A lone tyrosine sits on a loop beside a broad patch of leucine, valine, alanine and proline on this target, a lysozyme from Betaproteobacteria. Its ring offers a flat face to an approaching side chain, while its hydroxyl adds a polar note to a largely greasy site.

The target sequence is: MNSPRLVSGALTLTAAALVGLALHEGYIERARPPVPGDVPTKGFGTTRNADGSPVKLADATTPPRALVDLLRDATASEKAIKRCAPVPMYPHEFSAFVSLAYNVGAGAVCASSIPDKLAAGRYDAACRTILDFDKFRDCTKPKIRNARTGKLECPLIPLRGLTVRRQAEYKMCMGED

The starting design, a 70-residue helical minibinder, is: MNITPLDVLKELLKQAKEMAKKAPGDVLKMVKKNAKKFLKPFKKSKEEDPEDEKEFGELIDDIDETLSKL

This is the structural model for those sequences.
Amino acid sequence: MNSPRLVSGALTLTAAALVGLALHEGYIERARPPVPGDVPTKGFGTTRNADGSPVKLADATTPPRALVDLLRDATASEKAIKRCAPVPMYPHEFSAFVSLAYNVGAGAVCASSIPDKLAAGRYDAACRTILDFDKFRDCTKPKIRNARTGKLECPLIPLRGLTVRRQAEYKMCMGED
Amino acid sequence: MNITPLDVLKELLKQAKEMAKKAPGDVLKMVKKNAKKFLKPFKKSKEEDPEDEKEFGELIDDIDETLSKL
Repeated sequence: MNSPRLVSGALTLTAAALVGLALHEGYIERARPPVPGDVPTKGFGTTRNADGSPVKLADATTPPRALVDLLRDATASEKAIKRCAPVPMYPHEFSAFVSLAYNVGAGAVCASSIPDKLAAGRYDAACRTILDFDKFRDCTKPKIRNARTGKLECPLIPLRGLTVRRQAEYKMCMGED
Repeated sequence: MNITPLDVLKELLKQAKEMAKKAPGDVLKMVKKNAKKFLKPFKKSKEEDPEDEKEFGELIDDIDETLSKL
């Protein structure tokens, strides 16, 4: 294939990427925190209603509604990535970064080294950075002081499930799917 | 983004049909298992609200039938 990377305005998620998001997130009929201390989550990972209000504990959904919410949430992640990394990408690169942003939050991705690497044309390095998002803040453990900020925060703990998901997103980013 | 919920289900059907053409293996069994887990809530919802999900219901039946042949 001799296709160039697409300009930011032409990029969009594929249906295959959205199927992958739904399969990874799984379906939650009644909103609950995925781990103690997290915000309530329903459907395929939805934490905010269409009006922007937070999902409340025990809020119900249905599978068609959860798909509508997935598409809305994924669109928000797509827009955020386009905003912080307005560079040409292959669709598989874009889908990988949006998939990451959907799972860990676009704020975390946009504050990482990914946008700078993409702006510098270092696409392989940006893809590899996906692998670094394999930890979870575990608030069931004693807080520790962040050496850079001085603030107490829950420790970052590696999670095997995140590592597997990050490896799949990395392969997608590199075009190996 | 111009993808609808129906487009997501159509893509899952496409992937199921592609699996039916390939030699089975551990990867095929895992994808079939994950796809069936994805369908389970839709099948339950279809039984409870068939009028609201008529077009979804047809796709869900097609996907389930395709996976059953794997």

Every structure and every effect on binding described here is computed, not measured.

At the start, the binder's first helix lays Pro5, Val8, Glu11 and Leu12 across the target's helices, around Leu18, Val19 and Leu67. Its second helix brings Phe38, Pro41 and Phe42 to the neighboring surface, which includes the target's Phe44, Pro63 and that tyrosine, Tyr27. Each variant is made from the running best and compared with it.

The first variant, Thr4Val/Pro41Leu/Glu53Ile, is predicted to bind far worse than the start. In the starting binder, Thr4 only grazes the target's Leu71, Pro41 rests against Tyr27 and Pro63, and Glu53 has no lasting partner. The variant cannot be placed reliably on the target, so there are no new contacts to show which of these greasier side chains is responsible.

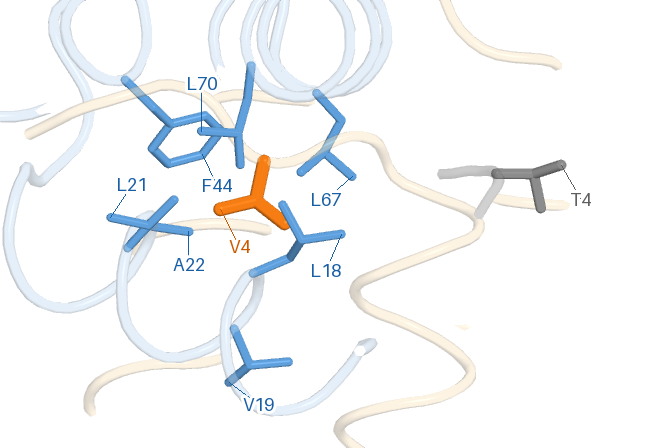
Thr4Val, laid onto the earlier design's pose, with the old side chain in gray, the new one in orange and target residues, including Leu18, Val19 and Leu67, in blue. These views use one predicted model apiece and draw its polar contacts as dashes; the text follows the consensus of the predictions, so the two can differ.

Phe42Met, tried alone, is predicted to bind worse. The binder's Phe42 lies against the target's Pro63 and Leu67, and with methionine there the docking becomes uncertain. In this particular design, the rigid ring may help seat the second helix in a way that a flexible chain does not.

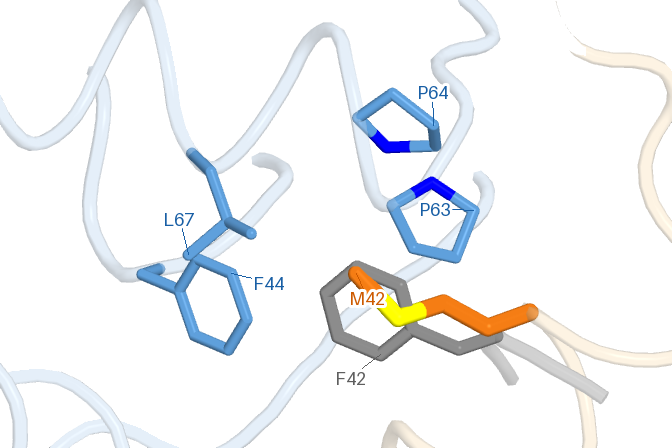
Phe42Met beside the target's Phe44, Pro63, Pro64 and Leu67.

With Leu12Gly/Ala35Val/Phe42His, predicted binding is much worse, and no clear binding mode emerges. Glycine removes the side chain that covered the target's Val19, valine adds bulk near Leu23, and histidine brings a polar ring to the position facing Pro63 and Leu67. Any of these could plausibly hurt. The starting design remains the running best.

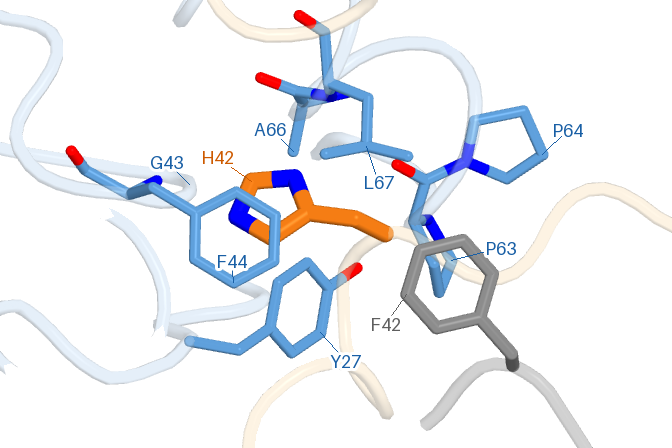
Phe42His, superimposed on the earlier design's pose, near the target's Tyr27, Phe44, Pro63 and Leu67.

Lys36Ala/Pro41Ala/Asp52Tyr is predicted to bind better and becomes the running best. The binder's Ala41 keeps the contact with the target's Tyr27, and Tyr52 reaches Pro64, where aspartate had no steady partner. Position 36 stays out of the interface. Elsewhere, the binder's Leu9 and Gln15 now meet the target's Leu67 and Val19, respectively, and its Asn34 hydrogen-bonds to the backbone of Leu23.

Removing a proline may let the second helix settle, and aromatic rings stack well on prolines such as Pro64. Because the swaps arrive together, none can claim the credit alone.

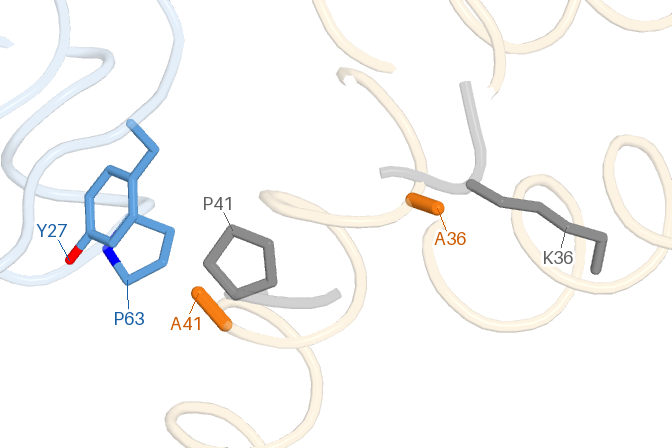
Pro41Ala and Lys36Ala, with the target's Tyr27 and Pro63.

Next comes Glu11Leu/Lys44Asn, which is predicted to bind far worse. Despite its charge, the binder's Glu11 lies against the target's Ala15, Ala16 and Val19, while Lys44 just brushes Glu29. The variant has no dependable docked structure. Glutamate may suit this spot by offering a carbon stem to the target and a charged tip to water, though its loss is not tested separately.

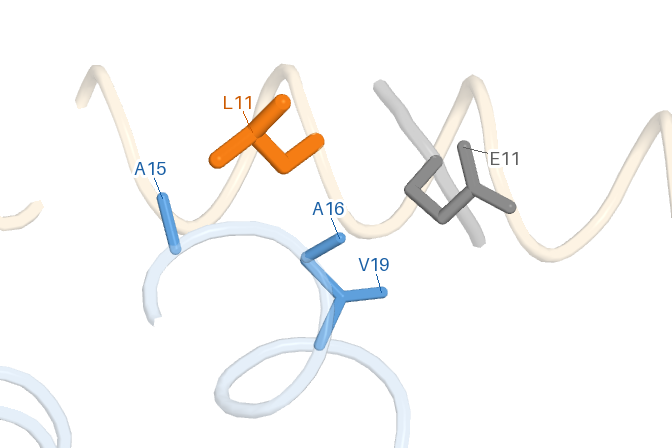
Glu11Leu next to the target's Ala15, Ala16 and Val19.

Ala35Ser leaves predicted binding essentially unchanged and is not kept. Alanine and serine both only skim the target's Leu23, so the added hydroxyl seems to have little to gain or disturb.

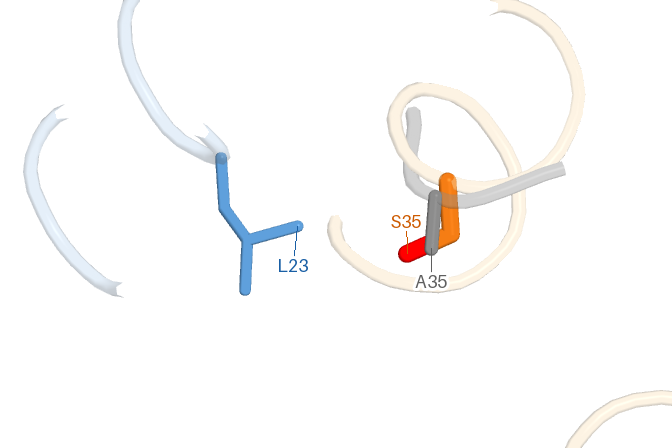
Ala35Ser and the target's Leu23.

The variant Gln15Gly/Met30Tyr/Phe38Leu is predicted to bind much worse, and its position on the target is unresolved. In the running best, Phe38 spans the target's Leu23, Tyr27 and Phe44, Gln15 covers Val19, and Met30 lightly touches His24 and Val164. Leucine may be a poor substitute for a ring among aromatic neighbors, but a helix-loosening glycine or a bulky tyrosine could also be at fault.

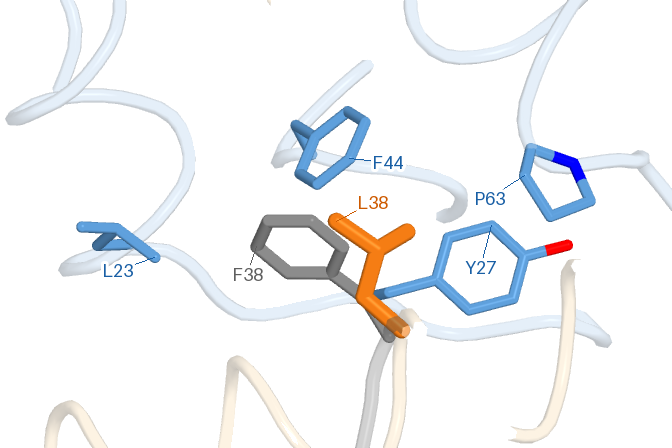
Phe38Leu among the target's Leu23, Tyr27, Phe44 and Pro63.

For Leu9Ile/Phe38Tyr, the prediction is worse binding. The binder's Ile9 meets the target's Leu67 just as leucine did. Tyr38 keeps Tyr27 and Phe44, trades Leu23 for Pro63 and Leu67, and hydrogen-bonds to the Pro63 backbone. These contacts do not explain the decline. Burying a hydroxyl may cost more than the bond repays, or the branched isoleucine may sit less comfortably in its helix.

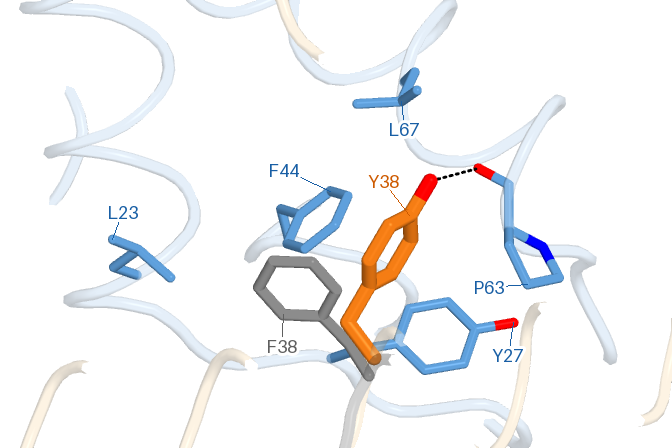
Phe38Tyr with the target's Leu23, Tyr27, Phe44, Pro63 and Leu67.

Ala41Pro/Glu51Asp/Tyr52Asp is predicted to bind far worse and yields no trustworthy pose. It returns proline to the helix opposite the target's Tyr27 and removes the ring that lay on Pro64, while the binder's Glu51 had no steady contact to lose. Since this undoes two of the accepted swaps, it suggests that Ala41, Tyr52 or both matter.

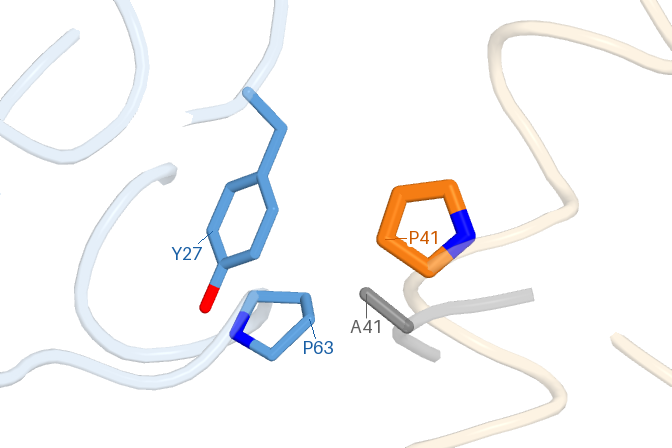
Ala41Pro beside the target's Tyr27 and Pro63.

Swapping in Met30Lys/Val31Pro/Phe42Pro makes predicted binding much worse. The binder's Val31 had rested on the target's Leu23, and Phe42 on Pro63, Pro64 and Leu67, with Met30 at the fringe. No convincing complex remains. Proline cannot donate a backbone hydrogen bond, so two of them probably distort the helix carrying these contacts.

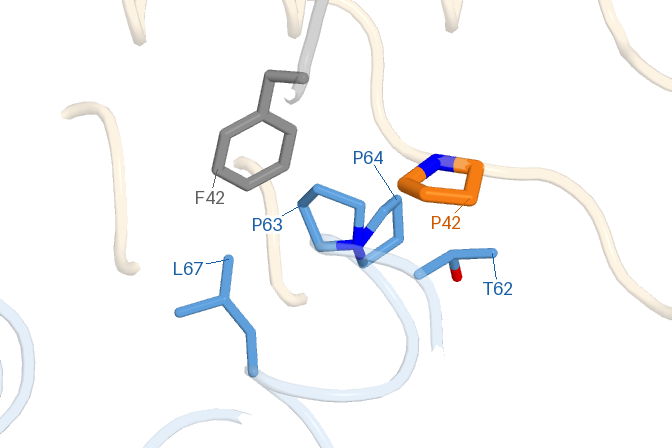
Phe42Pro, overlaid on the earlier design's pose, with the target's Thr62, Pro63, Pro64 and Leu67.

Phe42Met, now made in the design carrying Lys36Ala/Pro41Ala/Asp52Tyr, is predicted to bind far better and joins the running best. Where phenylalanine touched the target's Pro63, Pro64 and Leu67, methionine holds just Pro63. Meanwhile the binder's Met1 gains contact with Leu18, and its Asn34 settles against Leu23.

The local contacts alone do not account for so large a gain, and the same swap was unfavorable in the starting design. Perhaps, with alanine next door and Tyr52 on the target's Pro64, a flexible side chain lets the whole binder seat more comfortably. The value of a swap can depend on the sequence around it.

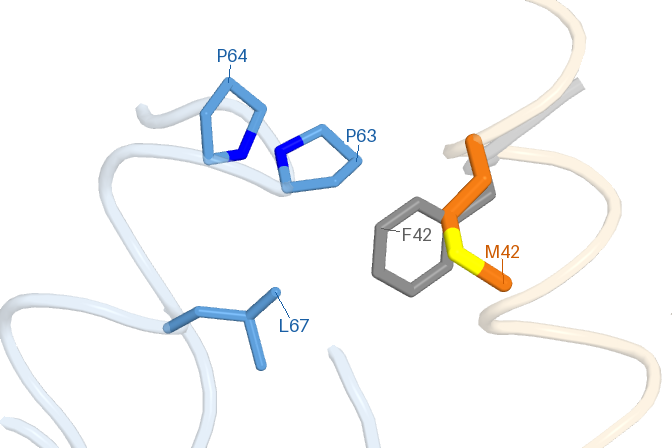
Phe42Met with the target's Pro63, Pro64 and Leu67.

Val8Met/Val27Ile/Asn34Asp is predicted to bind far worse. The binder's Met8 reaches beyond valine's partners, Leu18 and Leu67, to the target's Val19, Leu70 and Leu71. However, Ile27 loses a faint touch on His24 and Val164, and Asp34 gives up both Gly26 and the hydrogen bond to the Leu23 backbone. The binder's Leu9, Gln15 and Val31 also lose contacts, although Ser45 picks up the target's Pro64.

Charged aspartate cannot donate to a backbone carbonyl as asparagine can, and the longer methionine may prop the surfaces apart. Either could outweigh the extra reach at position 8.

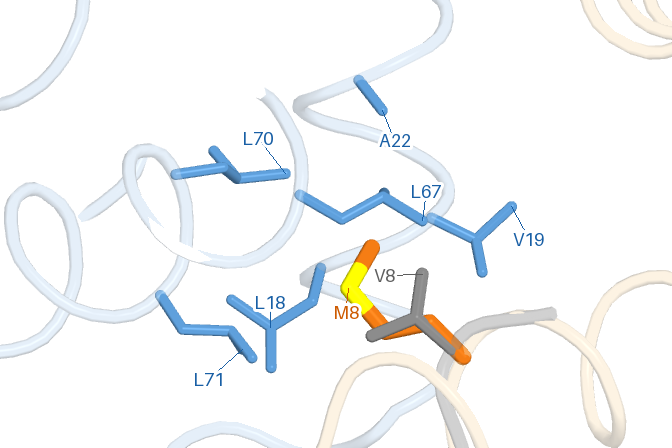
Val8Met amid the target's Leu18, Val19, Leu67, Leu70 and Leu71.

With Val31Leu/Glu53Lys, the design is predicted to bind better, and both swaps are carried forward. The binder's Leu31 keeps the target's Leu23 and extends to His24, while position 53 has no steady contact before or after. The gain comes even though the binder's Leu9 leaves Leu67, Ala41 leaves Pro63, and Lys44 loses a salt bridge to Glu29. Leucine's reach and preference for helices offer a plausible explanation, but the charge reversal may contribute too.

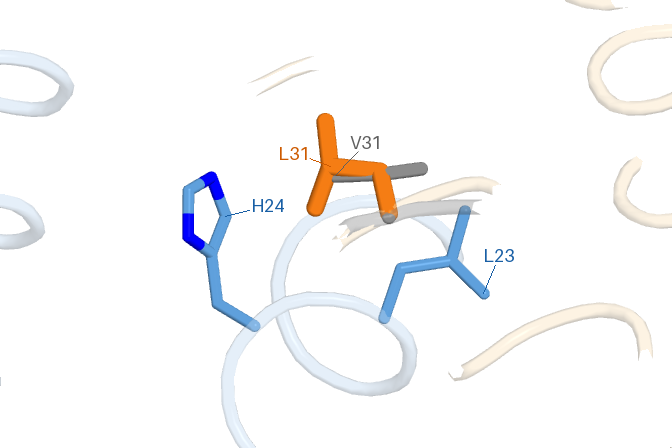
Val31Leu next to the target's Leu23 and His24.

Leu12Met/Glu18Lys/Pro50Glu is predicted to bind about as well as the running best, which stays in place. Methionine covers the target's Val19 and Leu23 as leucine did, and the binder's positions 18 and 50 remain without steady partners.

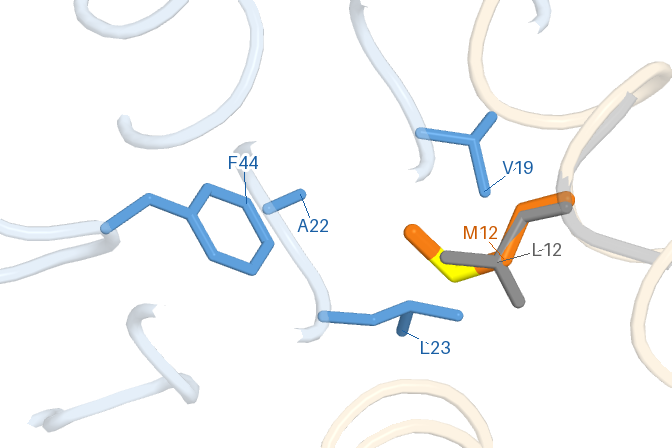
Leu12Met with the target's Val19, Ala22, Leu23 and Phe44.

On its own, Leu12Met is predicted to bind worse. Here methionine keeps the target's Val19 but misses Leu23. The binder's Ile3 also loses Ala15, while Leu9 and Ala41 regain Leu67 and Pro63. Leucine appears to be the more dependable fit, and the companion swaps in the previous variant may have offset the cost of replacing it.

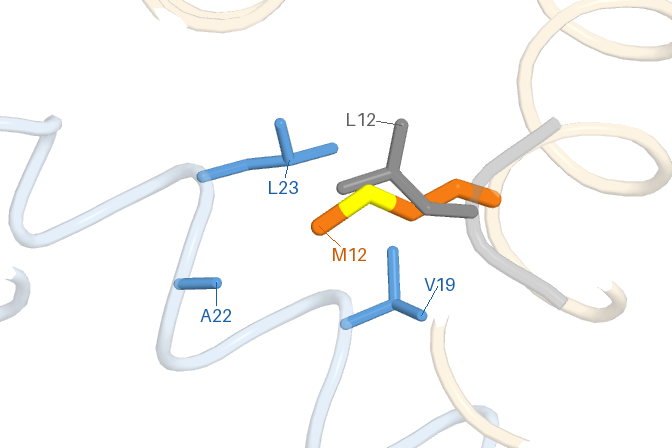
Leu12Met with the target's Val19, Ala22 and Leu23.

The best design overall carries Val31Leu/Lys36Ala/Pro41Ala/Phe42Met/Asp52Tyr/Glu53Lys. It is predicted to bind far better than the start, with a confidently modelled interface.

Its sequence is: MNITPLDVLKELLKQAKEMAKKAPGDVLKMLKKNAAKFLKAMKKSKEEDPEYKKEFGELIDDIDETLSKL

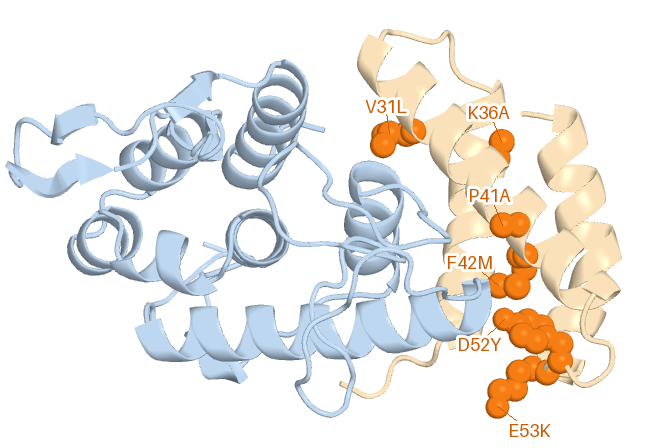
The whole final complex, with the target in pale blue, the binder in pale orange and side chains that differ from the start as orange spheres.

Against this target, the predictions favor nonpolar side chains of the appropriate size on unbroken helices. Near the binder's N-terminus, Ile3, Pro5, Val8 and Leu12 cover the target's Leu18, Val19, Leu23, Leu67 and Leu71, flanked by the long polar side chains of Glu11 and Gln15. On the second helix, the favored set is leucine at 31 for the target's Leu23 and His24, phenylalanine at 38 for Tyr27 and Phe44, and a small alanine at 41 against Tyr27. The binder's Gln15, Asn34 and Lys37 add hydrogen bonds to the target's backbone, so these positions appear to suit donors.

The target's Pro63 and Pro64 are best covered by a flexible Met42, with the binder's aromatic Tyr52 and Phe56 on Pro64. That methionine is favored only once Lys36Ala/Pro41Ala/Asp52Tyr is present. The predictions disfavor methionine alone at 12, along with variants that put proline or glycine into the contact helices, replace Glu11, Asn34 or Phe38, or enlarge Val8, though those warnings all rest on swaps made in combination.